Reshaping a minibinder for a helix-turn-helix regulator

The surface this binder covers comes in two parts. One is a helical patch with exposed arginines and a short turn beside it. The other is a stretch of strands and loops that offers aromatic and aliphatic side chains, with some acidic residues lying between the two. It belongs to a helix-turn-helix transcriptional regulator from Actinomycetes, and the sequence used may be just one domain of that protein.

The target sequence: MEALATEWRIRTRNRSAAGVRELLGLLSDQGFAWRDLARMIGVSVPAIQKWRRGEKASGENRLKLAGLVAAIDLIAAQFQIQDIESWFEMPLLDGAPVTPIDLWSDNQAFLVLEFASGHLDPETALGRFDPTWRETYDSQFATVRGQDGYLSIRPKGQQ

The starting design, a helical minibinder of 93 residues: MLEELIKKKEELKKKIEEIIEAGEERDVDEVDDTLVEVDLTLKKFEKFLEKDPNNEIGQASYEQLKLLKAALQQFRAELLELYKKERKEEEKQ

Structure prediction before any mutation:
């Protein structure tokens, strides 16, 4: 894992030479929604839109963007994941609503890389993120068919 | 500072409760917009607690917002499963 962290850091430095508009373009080309990028970087959607129009980002936020692009480059180059944006949206484990976007957004970017590498099984990754994840993410909802024949979502314990 | 965070958390709590109560009438875009606000507010709580780590009210409010986020994430997953089931039923017609 030290080699993975070193490679990510090197790729981040190389990508940090690019401006924020270029970095956002690369992420948009991969299919990431602006709302997902806002979550992963830790800024508002209006901040993303200002950068798209040419406003400067702080050095910290530009480095975060460079780090995300670098991670995607690394995943594409070394881990044989096709359609990386779709991978970022897939729950780590069926029945748990935690995705790589959620992990990245909660300061777990390196955990995302470790999971992408195949080094961690989904339950180990979830356990590192939240040791009580089975309780935290236990489903509180059920899908029911209403009198009108359409499916709906209801909290468990309510009709 | 802490008062402002608590007010925002209460605002988000009401918004999350309204989304869940409306059920399928809310689309995933509204849920995702709310998740952006929740994540930003959680980061502000984290910064506050770095400076005042033994603040019991701040810590309790932070943990409550984390639980609200988990509920919203679970609702989102069920909403997407509902859309998937509806598409399968259309394909079988």
């Amino acid at each position: 894992m030290e080699a993975l962290a070193t490679e990510w850091r090197i790729r981040t430095r190389n990508r940090s030479a690019a401006g924020v508009r270029e970095l956002l373009g690369l992420l948009s080309d991969q299919g990431f929604a602006w709302r997902d990028l806002a979550r992963m970087i830790g800024v508002s959607v209006p901040a993303i839109q200002k950068w798209r129009r040419g406003e400067k980002a702080s050095g910290e936020n530009r480095l975060k963007l460079a780090g995300l692009v670098a991670a995607i480059d690394l995943i594409a180059a070394q881990f044989q994941i096709q359609d990386i944006e779709s991978w970022f949206e897939m729950p780590l484990l069926d029945g748990a609503p935690v995705t790589p976007i959620d992990l990245w957004s909660d300061n777990q970017a390196f955990l995302v890389l470790e999971f992408a590498s195949g080094h961690l099984d989904p339950e180990t990754a979830l356990g590192r993120f939240d040791p009580t994840w089975r309780e935290t993410y236990d489903s509180q909802f059920a899908t029911v068919r209403g009198q009108d024949g359409y499916l709906s979502i209801r909290p468990k314990g309510q009709q | 500072m802490l008062e402002e965070l608590i007010k925002k958390k209460e605002e988000l709590k009401k918004k999350i409760e309204e989304i869940i109560e409306a059920g399928e009438e809310r689309d995933v875009d509204e849920v995702d917009d709310t998740l952006v606000e929740v994540d930003l507010t959680l980061k502000k709580f984290e910064k506050f607690l770095e400076k005042d780590p033994n603040n019991e009210i701040g810590q309790a409010s932070y943990e409550q917002l984390k639980l609200l986020k988990a509920a919203l994430q679970q609702f989102r997953a069920e909403l997407l499963e509902l859309y998937k089931k509806e598409r399968k039923e259309e394909e079988k017609q």

No affinities have been measured here; every structure and outcome is a computed prediction. A script picks the mutations, and each variant is built on and compared with the template, meaning the best design so far.

The first variant, the E21K and D32S mutant, should bind the target less avidly than the template. Binder position 21, in helix 1, makes no lasting contact with either side chain. In helix 2, serine keeps the aspartate's contact with the target's R35 and removes a negative charge near the target's D36, which sounds helpful. Further away, though, the binder's F75 loses touch with the target's I153. Neither mutation can be blamed individually, and both are dropped.

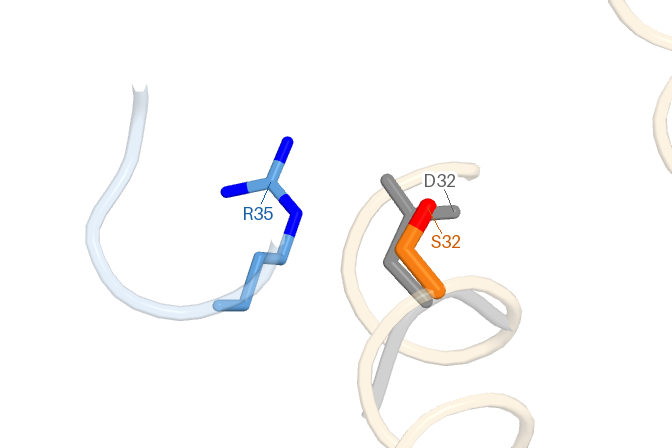
D32S beside the target's R35, with the old side chain in gray, the new one in orange and target residues in blue. The close-ups each come from a single predicted structure, whose polar contacts are dashed; the text follows the consensus of the predictions, so the two can differ.

Predicted affinity following D39S decreases. In the template, this helix 2 aspartate forms a salt bridge with the target's R39. Serine is shorter and uncharged, and the variant cannot be placed on the target with confidence. The charge pair probably helps hold the helix in position, and D39 stays.

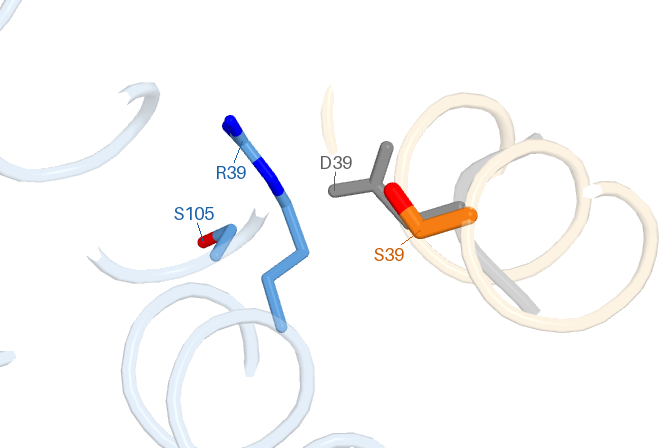
D39S with the target's R39 and S105.

Should the binder carry D29S and L35A, its predicted affinity will fall sharply. Both sit in helix 2, where D29 makes a salt bridge with the target's R35 and L35 rests against the target's R39. An arginine offers a charged tip and a greasy stem, and this variant gives up a partner of each kind. No reliable binding mode emerges, and the two effects cannot be separated.

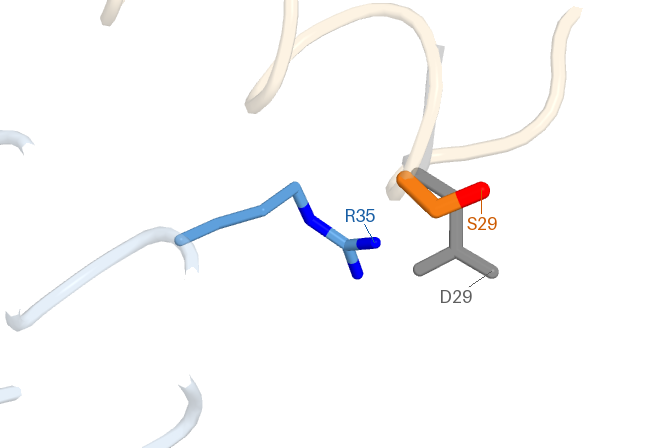
D29S near the target's R35, with the variant overlaid on the template's pose.

The K43I, Q74Y and F75I mutant should bind far less avidly than the template. K43, in helix 2, lies against the target's G42 and hydrogen bonds to the backbone of its S105, a bond isoleucine's side chain cannot make. In helix 3, Q74 touches the target's S139 and F141, while F75 meets its F141 and I153. The variant's placement is uncertain, so lost bonding, added bulk and a missing ring are all possible causes.

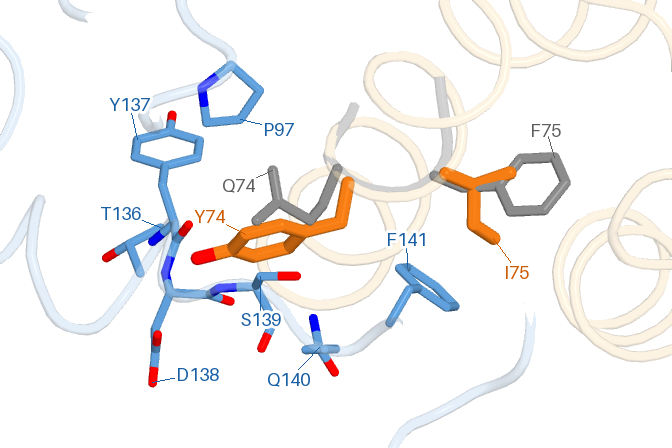
Q74Y and F75I overlaid on the template's pose, near the target's P97, Y137, S139 and F141.

With L40I, predicted affinity decreases. The binder's L40 lies on helix 2 against the turn formed by the target's G42, V43 and S44. Isoleucine is equally large and about as hydrophobic, but branches closer to the backbone, and the modelled complex becomes unreliable. This suggests that shape matters here.

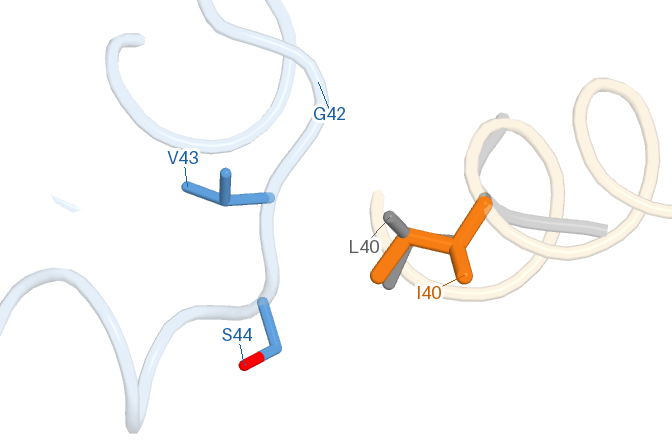
L40I at the target's G42, V43 and S44.

Should the binder carry L82I, its predicted affinity will hold steady. The helix 3 leucine covers the target's L151, S152 and I153, and isoleucine keeps those contacts while also reaching its T143. This strand surface seems to accept either shape. With no clear gain, the template keeps leucine.

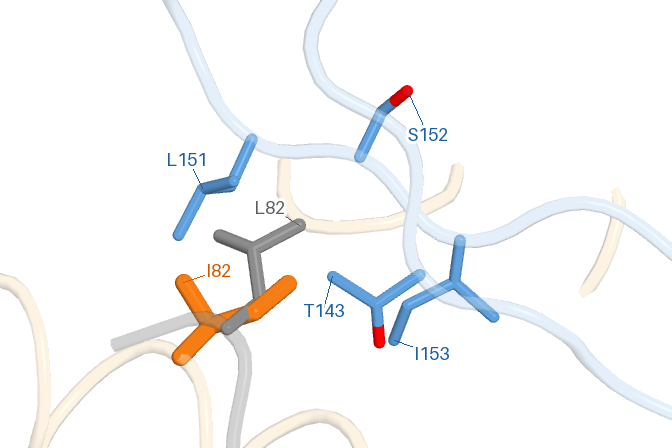
L82I with the target's T143, L151, S152 and I153.

The L40Y, Q73L and L82Y mutant should bind much less avidly than the template. It puts large rings in place of the leucines facing the target's turn and strands. It also replaces Q73, in helix 3, which touches the target's P97 and hydrogen bonds to its D102, with a side chain unable to make that bond. Any of these could hurt, and the prediction offers no dependable arrangement to inspect.

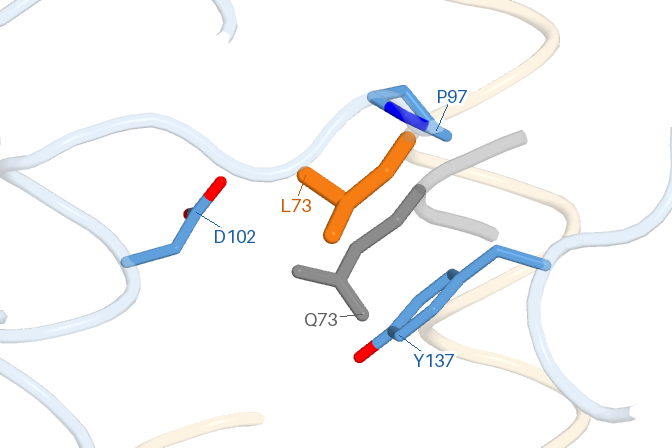
Q73L near the target's P97, D102 and Y137.

Following D33F, F75H and E89I, predicted affinity drops steeply. In the template, D33 in helix 2 pairs with the target's R35, and E89 in helix 3 with its R145. Neutral replacements cannot form those salt bridges, and histidine at 75 brings a more polar ring to the target's F141 and I153. The binder finds no convincing position, and the damage cannot be assigned to any one mutation.

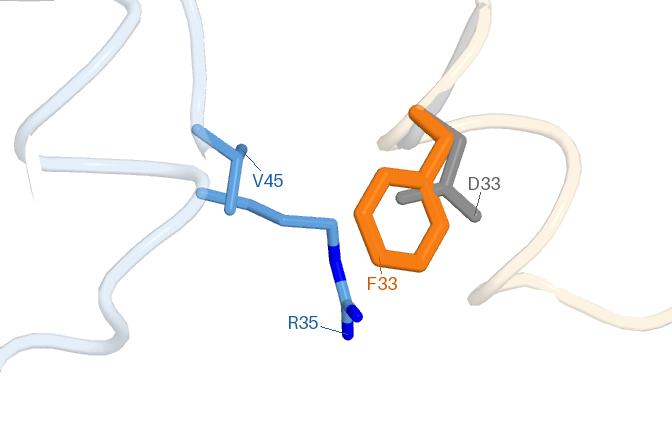
D33F near the target's R35 and V45, with the variant overlaid on the template's pose.

Should the binder carry L40M, its predicted affinity will fall. Methionine is flexible and unbranched, yet like isoleucine it leaves the docking in doubt. The target's turn from G42 to S44 appears to want leucine's particular outline, since hydrophobicity alone is not enough. The starting design remains the template.

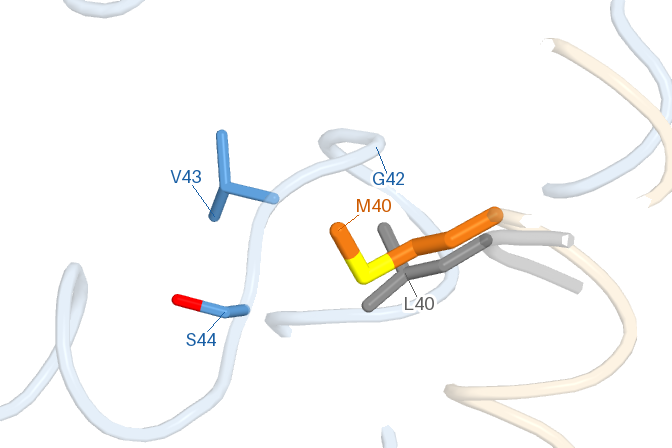
L40M at the target's G42, V43 and S44.

The K43R and A77W mutant should bind more avidly than the template. Arginine retains lysine's contacts with the target's G42 and S105 and adds hydrogen bonds to its R39 backbone and N107, despite coming near its positively charged K64. A guanidinium group can donate bonds in several directions, which suits exposed backbone carbonyls. In helix 3, tryptophan extends alanine's contact with the target's P97 to P91 as well. Either could contribute, and both enter the template.

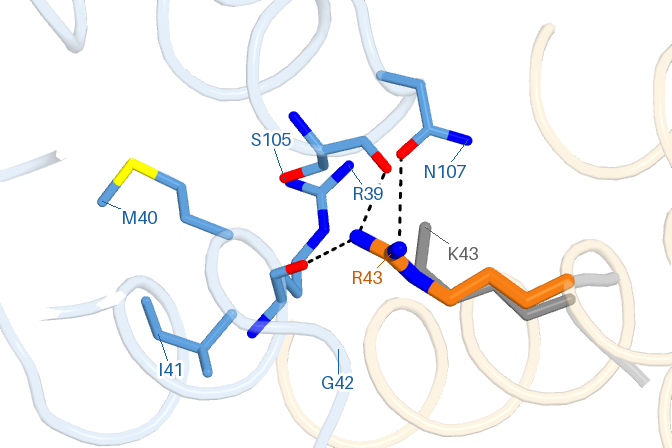
K43R among the target's R39, M40, G42, S105 and N107.

Predicted affinity following L67I is maintained. This helix 3 position has no persistent contact with the target as either residue, so the swap has little to act on. L67 stays.

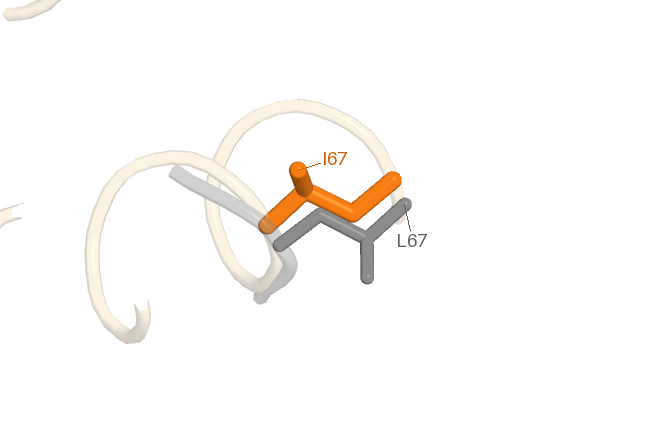
L67I, with no target residue close enough to draw.

Should the binder carry Q93K, its predicted affinity will stay about level. The residue is at the binder's C-terminal tip, and neither glutamine nor lysine engages the target steadily. The added charge finds no partner and is not kept.

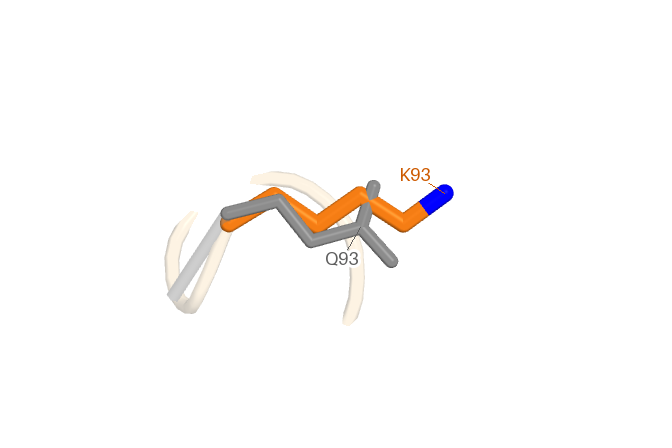
Q93K, with no target residue near enough to show.

The E78P mutant should bind less avidly than the template. E78 lies against the target's F141 and I153, and proline retains only I153. The binder's D32 also returns close to the like charge of the target's D36, a proximity the template had lost. Proline lacks the backbone hydrogen that a helix needs, so distortion of helix 3 may compound the lost contact.

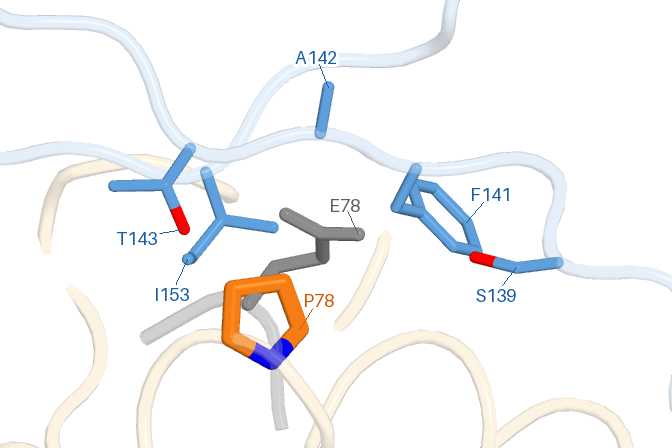
E78P near the target's S139, F141, T143 and I153.

Following Q74V, predicted affinity increases. Glutamine touches the target's S139 and F141, and valine keeps both while adding its P97 and Y137. A compact hydrophobic side chain seems to nestle among these rings better than a long polar one. Tyrosine here belonged to a much poorer variant, though its companion mutations obscure its role. V74 joins the template.

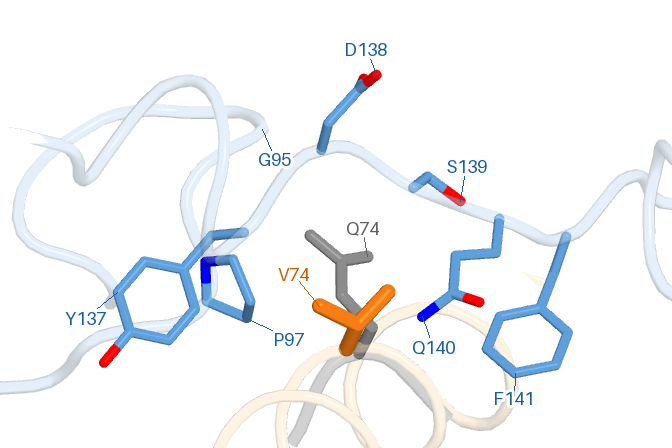
Q74V among the target's P97, Y137, S139 and F141.

Should the binder carry E46K, W77A and L82I, its predicted affinity will rise. E46, in helix 2, puts a negative charge near the target's D106, and lysine turns that repulsion into a salt bridge. Alanine at 77 gives up the target's P91 and only grazes its P97, while isoleucine at 82 keeps the target's L151 and trades I153 for T143. The charge reversal is the most plausible source of the gain, since L82I alone was neutral on an earlier template, but it is not isolated. The tryptophan appears dispensable in this setting, and all three mutations carry forward.

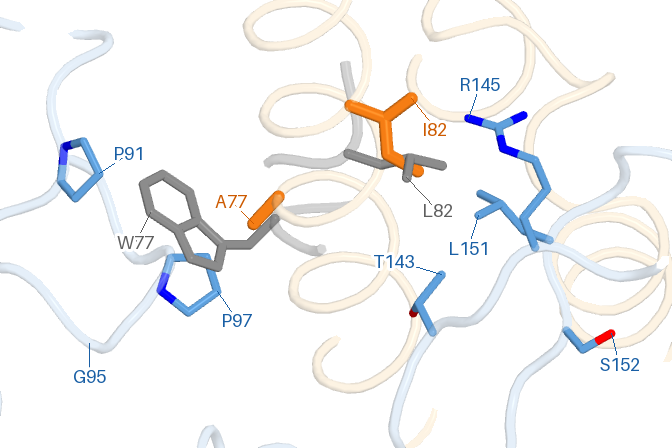
L82I and W77A near the target's P91, P97, T143 and L151.

The Q73K mutant should bind more avidly than the template. Glutamine hydrogen bonds to the target's D102. Lysine forms a salt bridge with it, lies along both D102 and P97, and hydrogen bonds to the P97 backbone. The binder's K46 also gains a hydrogen bond to the backbone of the target's D106. These additions apparently outweigh a new positive charge near the target's R39, and K73 enters the template.

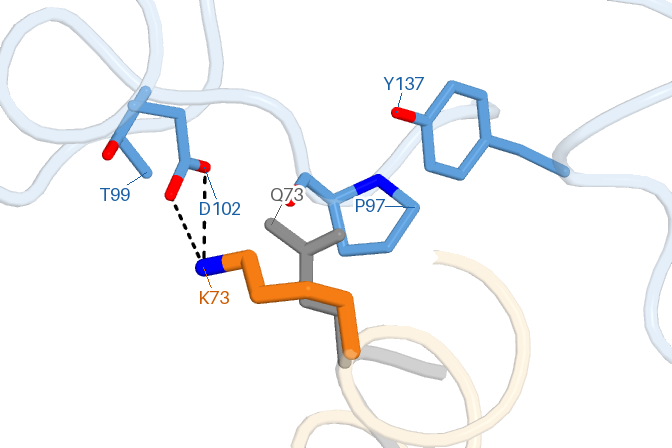
Q73K with the target's P97, T99, D102 and Y137.

Predicted affinity following A77S is essentially unchanged. Serine makes fuller contact with the target's P97 than alanine does, but a small polar group probably gains little against a proline ring. The template keeps alanine.

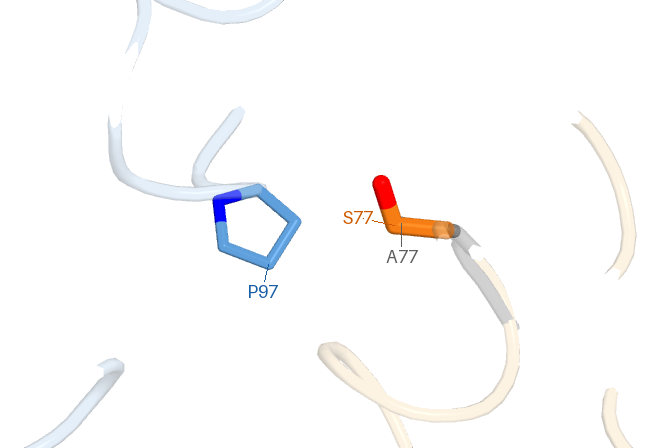
A77S beside the target's P97.

The best design overall is the template that emerged from Q73K. It differs from the start by K43R, E46K, Q73K, Q74V and L82I, has a confidently modelled interface, and is predicted to bind far better.

Its sequence: MLEELIKKKEELKKKIEEIIEAGEERDVDEVDDTLVEVDLTLRKFKKFLEKDPNNEIGQASYEQLKLLKAALKVFRAELLEIYKKERKEEEKQ

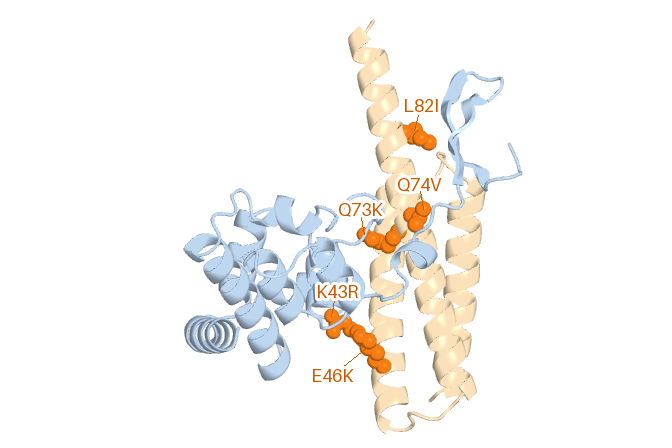
The whole final complex, with the target in pale blue, the binder in pale orange and side chains that differ from the start as orange spheres.

The predictions favor a binder whose charges follow the target's from patch to patch. Acidic side chains at binder positions 29, 33 and 39 meet the target's R35 and R39, and another at 89 meets its R145. Lysines at 46 and 73 answer the target's D106 and D102, while arginine at 43 bonds to exposed target backbone. Of these, positions 39 and 73 have the support of single mutations.

For close fit, the predictions favor leucine at binder position 40 against the target's turn, and compact valine at 74 among its P97, Y137 and F141. The binder's F75, E78 and L79, with leucine or isoleucine at 82, cover the target's strands. Position 77 can stay small, and the swaps at 67 and 93 offer nothing. The changes to avoid are stripping away the acids that face the target's arginines, reshaping L40 even conservatively, and putting proline into helix 3 where it meets the target.